Mutating a nanobody against ribonuclease VapC

The surface this nanobody covered on ribonuclease VapC from Rhizobiaceae was mostly helical, with hydrophobic side chains lying among charged ones and an adjoining loop. All structures and binding effects here were computed rather than measured, so read each as a prediction.

Target sequence: MIILDTNVVSEPLRKMPSERVLAWLDAQPAEALYLTTITAAEILSGMAIMPDGRRKDTLREALEHLLSTVFRGRILPFDMQAAREFAVISQKAREKGAGVGLADAQIAAIAVATGFSVATRDVTPFTASGLHVINPWTA

Starting nanobody: EVQLVESGGGLVQAGGSLGLSCSASGLIFGISMMGWYRQAPGKQREFVARITPLGDTNYADTVKGRFTISRDNAKNTVYLQMNSLKPEDTAVYYCSSRELFLRSYWGQGTLVTVSS

Structure prediction before any mutation:
């Protein structure tokens, strides 16, 4: 079971997606891929601030399909177990003086709480938490 | 359920032009990224061109400036106009589609042969 970080989820929506990432996504069983509510919030917020127009409307339709159909039942919440793991991750990052983005720490916390792997372009925040991490750009 | 049907392949002399089309069904075309890939004998399939739902395009370096991808959302069809063809462009050309993070779907391919 693999949690897709926001940068992986966003890749097929970019103007010039990496062929390697697209091939990696094609090789995975669809049932093994998960999102988080943290990633959902990030992609919905990114869409919401776009200028009104056809591009925004097309993205809205695509994101509604993604969240309601494609990943139905496979969007992991930031729940109380994740909140406890987040506290541990944040405390360890503070001790080392490491800056970890809020969203990355929250996704890492969900991954630790579920025991799932993480797919991401930026592996450093997640490997620091002892997670199994996959970089689709190099895998 | 998803069906991609290529047409327009054939034999053409070097320096010539050829237009390919691909009709799509069984998918939500308006949110699908459409593309063309090709496979020459004994080679791996390679990317040729891609077009997003909004018409943003990108091309492999080997075809940039010679090939043009376009789409007609009203007809659920994607096109590849190939100009200044070279013998190295000889391949089976495959239409591809991707609805978001769903797996890619592929047509059966159409053969393009460029004679010197």
């Amino acid at each position: 079971m693999i949690i897709l970080d926001t940068n992986v989820v966003s890749e097929p929506l970019r103007k010039m997606p990496s062929e390697r990432v697209l091939a990696w996504l094609d090789a995975q069983p669809a049932e093994a891929l998960y999102l988080t509510t943290i990633t959902a919030a990030e992609i919905l917020s990114g869409m919401a601030i776009m200028p009104d127009g056809r591009r925004k409307d097309t993205l809205r339709e695509a994101l509604e399909h993604l969240l309601s159909t494609v990943f139905r039942g496979r969007i992991l919440p930031f729940d109380m177990q994740a909140a406890r793991e987040f506290a541990v991750i944040s405390q360890k990052a503070r001790e080392k003086g490491a800056g970890v983005g809020l969203a990355d720490a929250q996704i890492a916390a969900i991954a630790v709480a579920t025991g799932f792997s993480v797919a991401t372009r930026d592996v450093t925040p997640f490997t620091a938490s002892g997670l199994h991490v996959i970089n689709p750009w190099t895998a | 359920e998803v069906q991609l049907v290529e047409s327009g392949g054939g034999l053409v002399q070097a320096g010539g032009s050829l237009g390919l089309s691909c009709s799509a069904s069984g998918l939500i075309f308006g949110i699908s990224m459409m593309g063309w890939y090709r496979q020459a004998p004994g080679k791996q399939r390679e990317f040729v061109a891609r077009i997003t739902p909004l018409g943003d395009t990108n091309y492999a370096d080997t075809v940039k400036g010679r090939f043009t991808i376009s789409r007609d959302n009203a007809k659920n069809t994607v096109y590849l106009q190939m100009n200044s063809l070279k013998p190295e462009d000889t391949a089976v050309y495959y239409c591809s589609s991707r609805e978001l993070f769903l797996r890619s779907y592929w047509g059966q391919g159409t053969l393009v042969t460029v004679s010197s």

Numbering runs sequentially along each chain, with no antibody scheme, and all mutations are in the binder. Initially, binder CDR3 residues L100, F101 and L102 lay against hydrophobic target residues, while R98 and S104 engaged target D26. CDR1 touched the helix carrying target H65, CDR2 reached target K15 and R55, and binder Y37, F47 and R50 gathered around target E19.

In round 1, with the starting design as the baseline, T52H/R98T lowered predicted affinity. In CDR2, H52 gained hydrogen bonds to the backbone of target P12 and L13, where threonine had only grazed R14. However, T98 gave up arginine's salt bridge to target D26 and its hydrogen bond and packing with L22. That loss may have outweighed the gain, though neither mutation was tested alone.

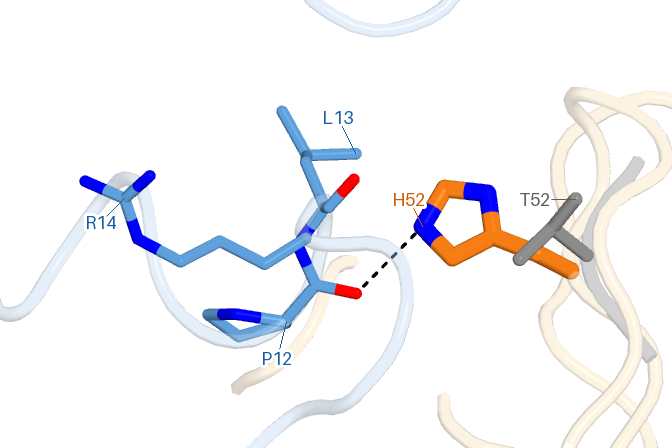
T52H beside target P12, L13 and R14, with the old side chain gray, the new one orange and target residues blue. Only one of the repeated predictions is pictured each time, with dashes for its possible hydrogen bonds; a bond that most other predictions lack is treated as absent in the text.

In round 2, adopting D56Y/S104K was predicted to leave the target held more weakly. Y56 still touched target K15 but lost the salt bridge to R55, and K104 replaced serine's hydrogen bonds to target D26 with a salt bridge. Framework Y37 also lost target E19. The starting design stayed.

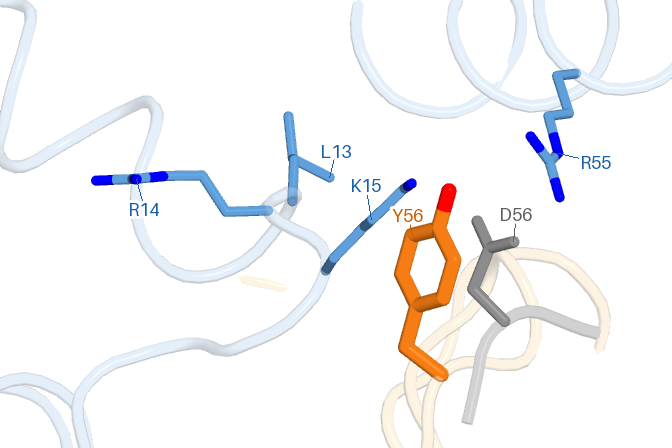
D56Y with target L13, R14, K15 and R55.

The predicted outcome of L54F/E99F in round 3 was a gain in binding. F54 in CDR2 rested against target R55 and T58, as leucine had. In CDR3, E99 had hardly reached target H65, whereas F99 lay against A62, H65 and L66. An aromatic ring plausibly suited that largely nonpolar helix face better than a carboxylate, though the credit could not be divided. Both mutations were carried forward.

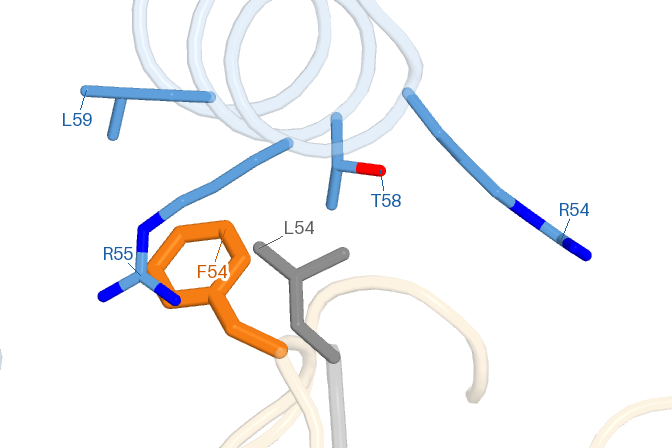
L54F with target R54, R55, T58 and L59.

Introduced into this new best design in round 4, S104L severely compromised predicted affinity. Serine had hydrogen-bonded to target D26 through both backbone and side chain. The variant could not be placed reliably on the target, so I can only infer that a bulkier side chain with no hydroxyl fitted poorly beside that carboxylate.

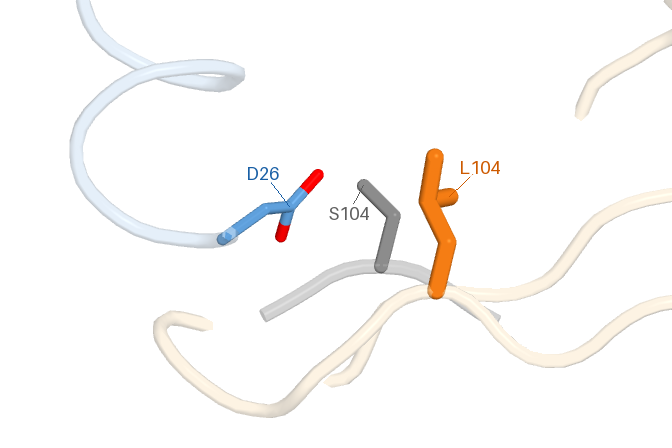
S104L with target D26.

Modelled binding with I31Y held in round 5. Tyrosine kept this CDR1 position against target T58, E61 and A62 and added a hydrogen bond to E61. Surface hydrogen bonds compete with water, which may be why this one brought no net benefit. I31 was retained.

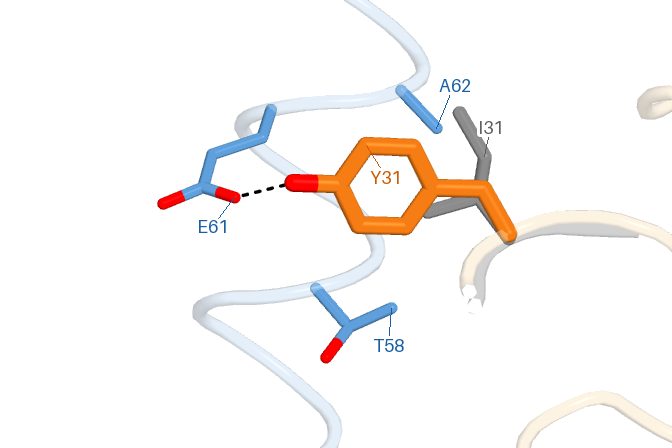
I31Y with target T58, E61 and A62.

With F99R in round 6, binding was expected to decrease sharply relative to the best design so far. The ring that had covered target A62, H65 and L66 was gone, and no dependable model of the complex emerged. A charged group probably suited this patch poorly.

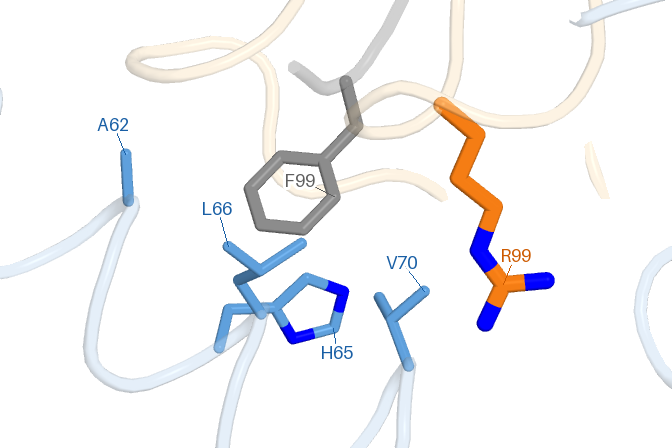
F99R with target A62, H65, L66 and V70.

In round 7, against the best design so far, F54W raised predicted affinity and was kept. Tryptophan touched target R55 and T58 just as phenylalanine had. Its larger ring may have fitted them better in this particular CDR2 loop, but the contacts alone did not explain the gain.

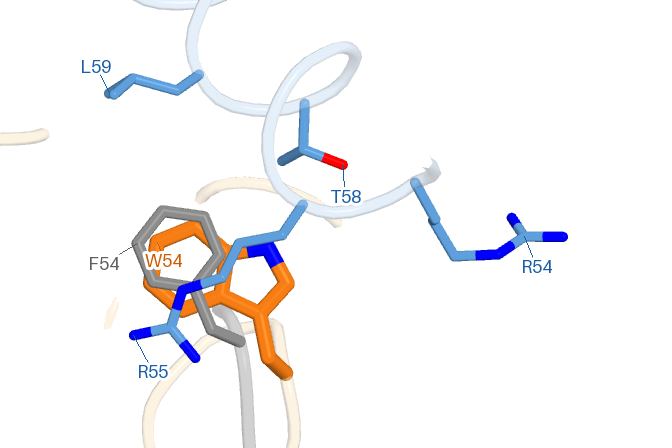
F54W with target R54, R55, T58 and L59.

Adopting W54Q in round 8 was predicted to loosen the hold on the target. Glutamine kept target R55 but lost T58. Nearby, binder D56 lost its salt bridge to target R55, and binder N58 its hydrogen bond to the backbone of target K15. The cost may therefore have come partly from disturbing the neighbours.

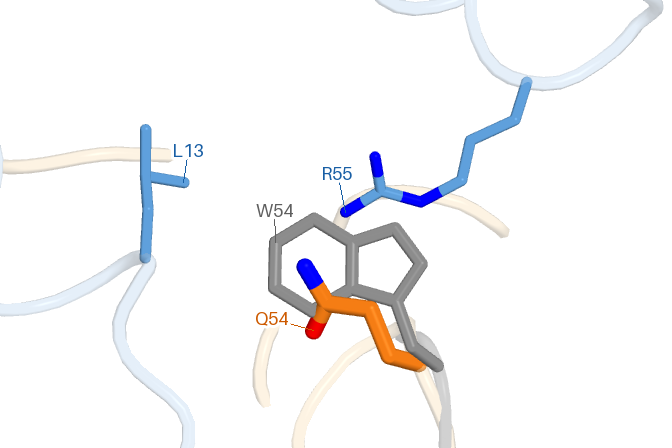
W54Q with target L13 and R55, the old binder laid onto the new pose.

The computed outcome of L100I/F101L in round 9 was a large loss of binding. I100 kept target A62 and L66 and added L13, while L101 exchanged target P12 and L35 for L25. Such modest shifts did not obviously account for the drop. Isoleucine branches closer to the backbone than leucine and might have fitted badly, but its effect was not isolated.

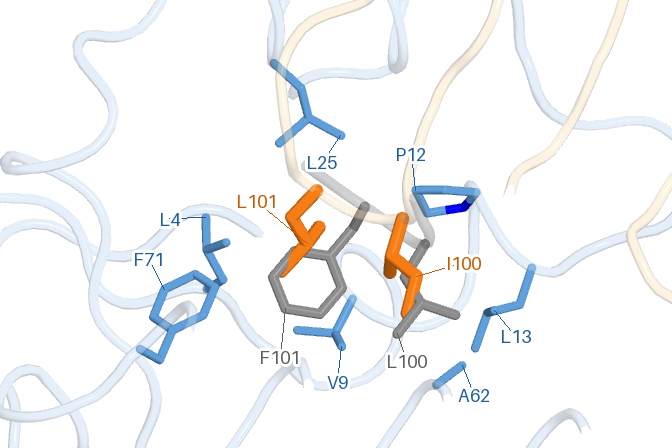
L100I/F101L with target L4, V9, P12, L13, L25, A62 and F71.

Introduced alone in round 10, L100A gave a badly compromised predicted affinity. Alanine still touched target L66 but no longer reached A62. Together with the previous round, this suggested that leucine's length and shape mattered for filling the space against that helix.

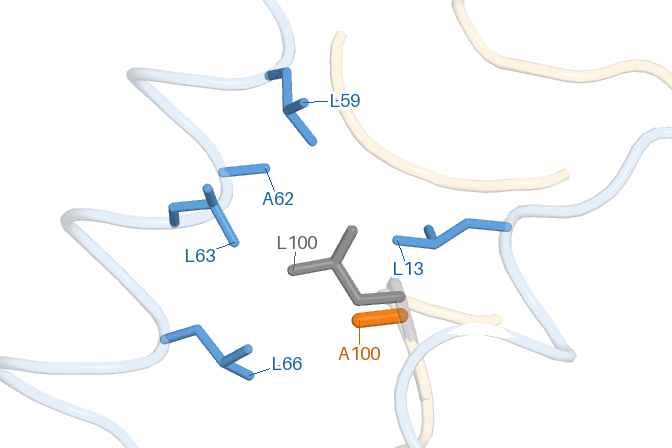
L100A with target L13, L59, A62, L63 and L66.

Predicted binding with G30A/L102Y worsened in round 11. Binder position 30 only brushed target T58 before and after. Y102 kept target V70 and reached target A30, but gave up leucine's contacts with L66 and F71. Losing that hydrophobic packing seemed the likelier cause, although the mutations came together.

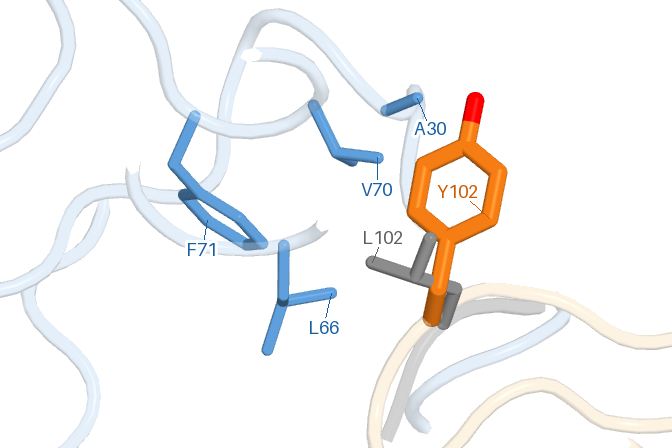
L102Y with target A30, L66, V70 and F71.

For R98I/F99A in round 12, binding was expected to fall far below the best design so far. The pair removed both the arginine that engaged target L22 and D26 and the ring that covered target A62, H65 and L66. No trustworthy binding geometry was found, and either loss could have contributed.

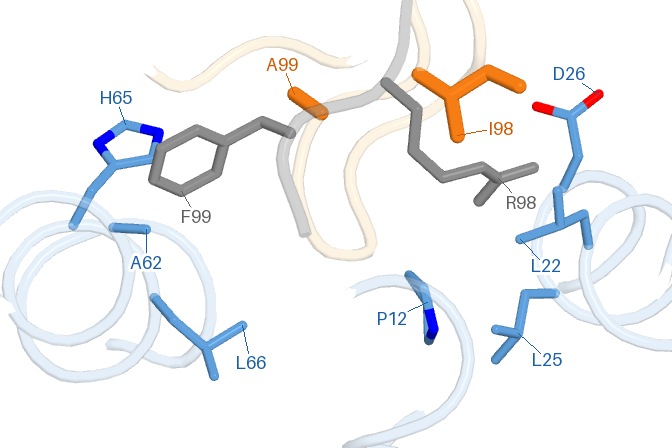
R98I/F99A with target P12, L22, L25, D26, A62, H65 and L66.

In round 13, with the best design so far as the baseline, P53L/F101V raised predicted affinity. Proline had made no consistent contact, whereas L53 reached target T58. V101 kept target L4, V9 and F71, dropped P12, L35 and L66, and picked up L25. Binder W54 also gained target L13. Extra CDR2 packing, a better fit of the compact valine, or both could have helped. Both mutations were carried forward.

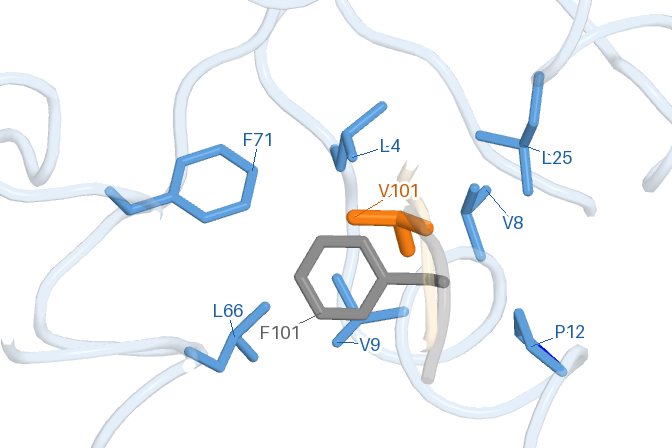
F101V with target L4, V8, V9, P12, L25, L66 and F71.

Had T52Y/W54F been adopted in round 14, the target was predicted to be held far more weakly. T52 had only skimmed the target loop, while Y52 lay against target M16 and P17 and hydrogen-bonded to E19. However, framework Y37 and F47 both lost target E19, suggesting that the new tyrosine displaced them. F54 also lacked tryptophan's contact with target L13 and its hydrogen bond to the R55 backbone.

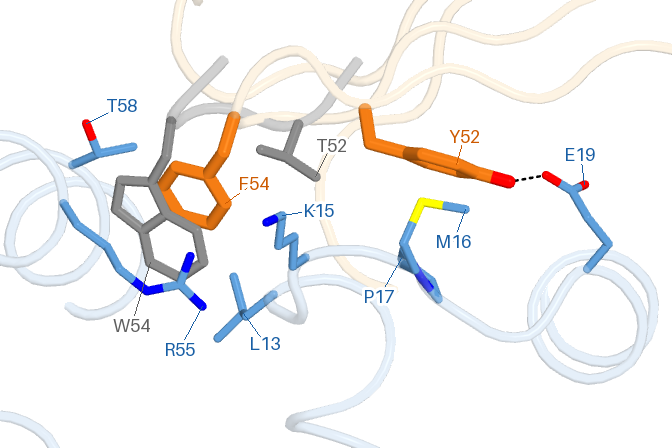
T52Y/W54F with target L13, K15, M16, P17, E19, R55 and T58.

The modelled outcome of L53S/D56W in round 15 was a large loss of binding. Serine let go of target T58, and W56 lay along target R14 and K15 without aspartate's salt bridge to R55. Between them, binder W54 lost target T58 and its hydrogen bond to R55, so the damage appeared to be spread across CDR2.

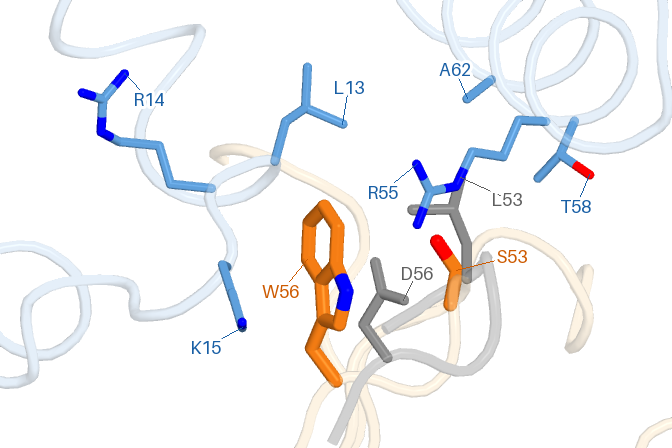
L53S/D56W with target L13, R14, K15, R55, T58 and A62.

Introduced by itself in round 16, D56Y conserved predicted affinity. Tyrosine stayed against target K15 and replaced the salt bridge to R55 with a hydrogen bond, apparently an adequate substitute. This hinted that S104K was the costly part of round 2, although the surrounding design had since changed. D56 stayed.

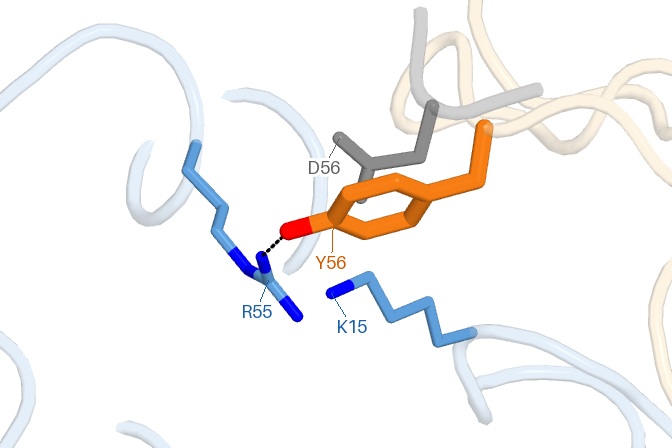
D56Y with target K15 and R55.

Computed binding with W54N held in round 17. Asparagine touched only target R55, giving up L13, T58, L59 and the backbone hydrogen bond. Meanwhile binder L53 picked up target L13, and binder N58 regained its hydrogen bond to target K15. Such compensation might explain the contrast with W54Q, which was tried before L53 was present. W54 was retained.

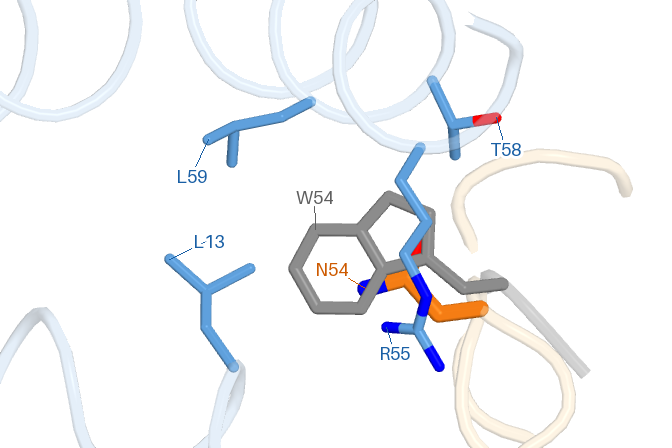
W54N with target L13, R55, T58 and L59.

With F99T in round 18, binding was expected to decrease relative to the best design so far. Phenylalanine had spanned target A62, H65, L66 and V70, while threonine scarcely reached H65. This supported the idea that the patch favored a large nonpolar side chain.

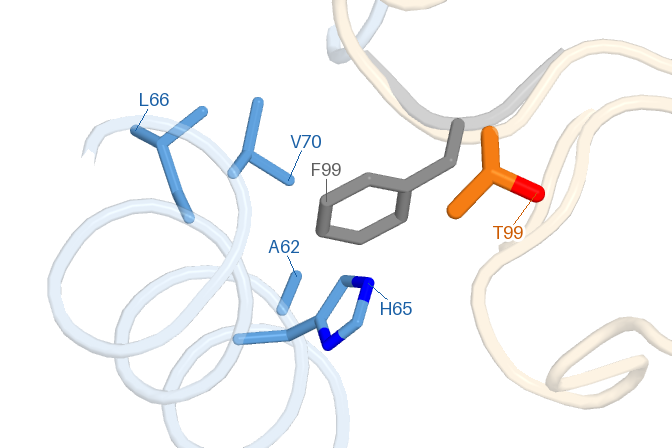
F99T with target A62, H65, L66 and V70.

The best design overall came from round 13 and carried P53L/L54W/E99F/F101V relative to the start. It was predicted to bind far better than the starting nanobody, and its interface was modelled with confidence.

Final sequence: EVQLVESGGGLVQAGGSLGLSCSASGLIFGISMMGWYRQAPGKQREFVARITLWGDTNYADTVKGRFTISRDNAKNTVYLQMNSLKPEDTAVYYCSSRFLVLRSYWGQGTLVTVSS

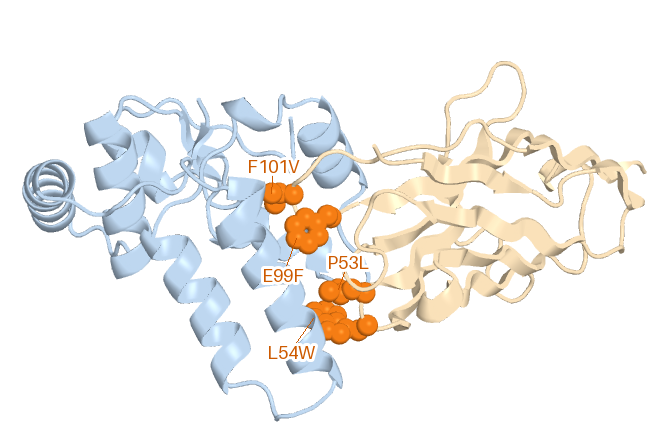
The whole final complex, with the target pale blue, the binder pale orange and the side chains that differ from the start as orange spheres.

For this target, the predictions favored a hydrophobic CDR3 flanked by polar anchors. In the binder, that meant an aromatic ring at 99 over target A62, H65, L66 and V70, leucines at 100 and 102, and a nonpolar residue at 101, where valine sufficed alongside L53. Binder R98 and S104 supplied the charge and hydrogen bonds for target D26, and every variant that replaced either fared worse.

In CDR2, the predictions favored leucine at 53 against target T58 and tryptophan at 54, though asparagine did about as well there in the final background. Binder position 56 accepted aspartate or tyrosine as a partner for target R55, and CDR1 position 31 accepted isoleucine or tyrosine. The models argued against charged or small residues at 99, shortening 100, and probably bulky residues at 52, which were only tried in pairs. They also gave no support to adding polar contacts at the expense of those already made with target E19 and D26.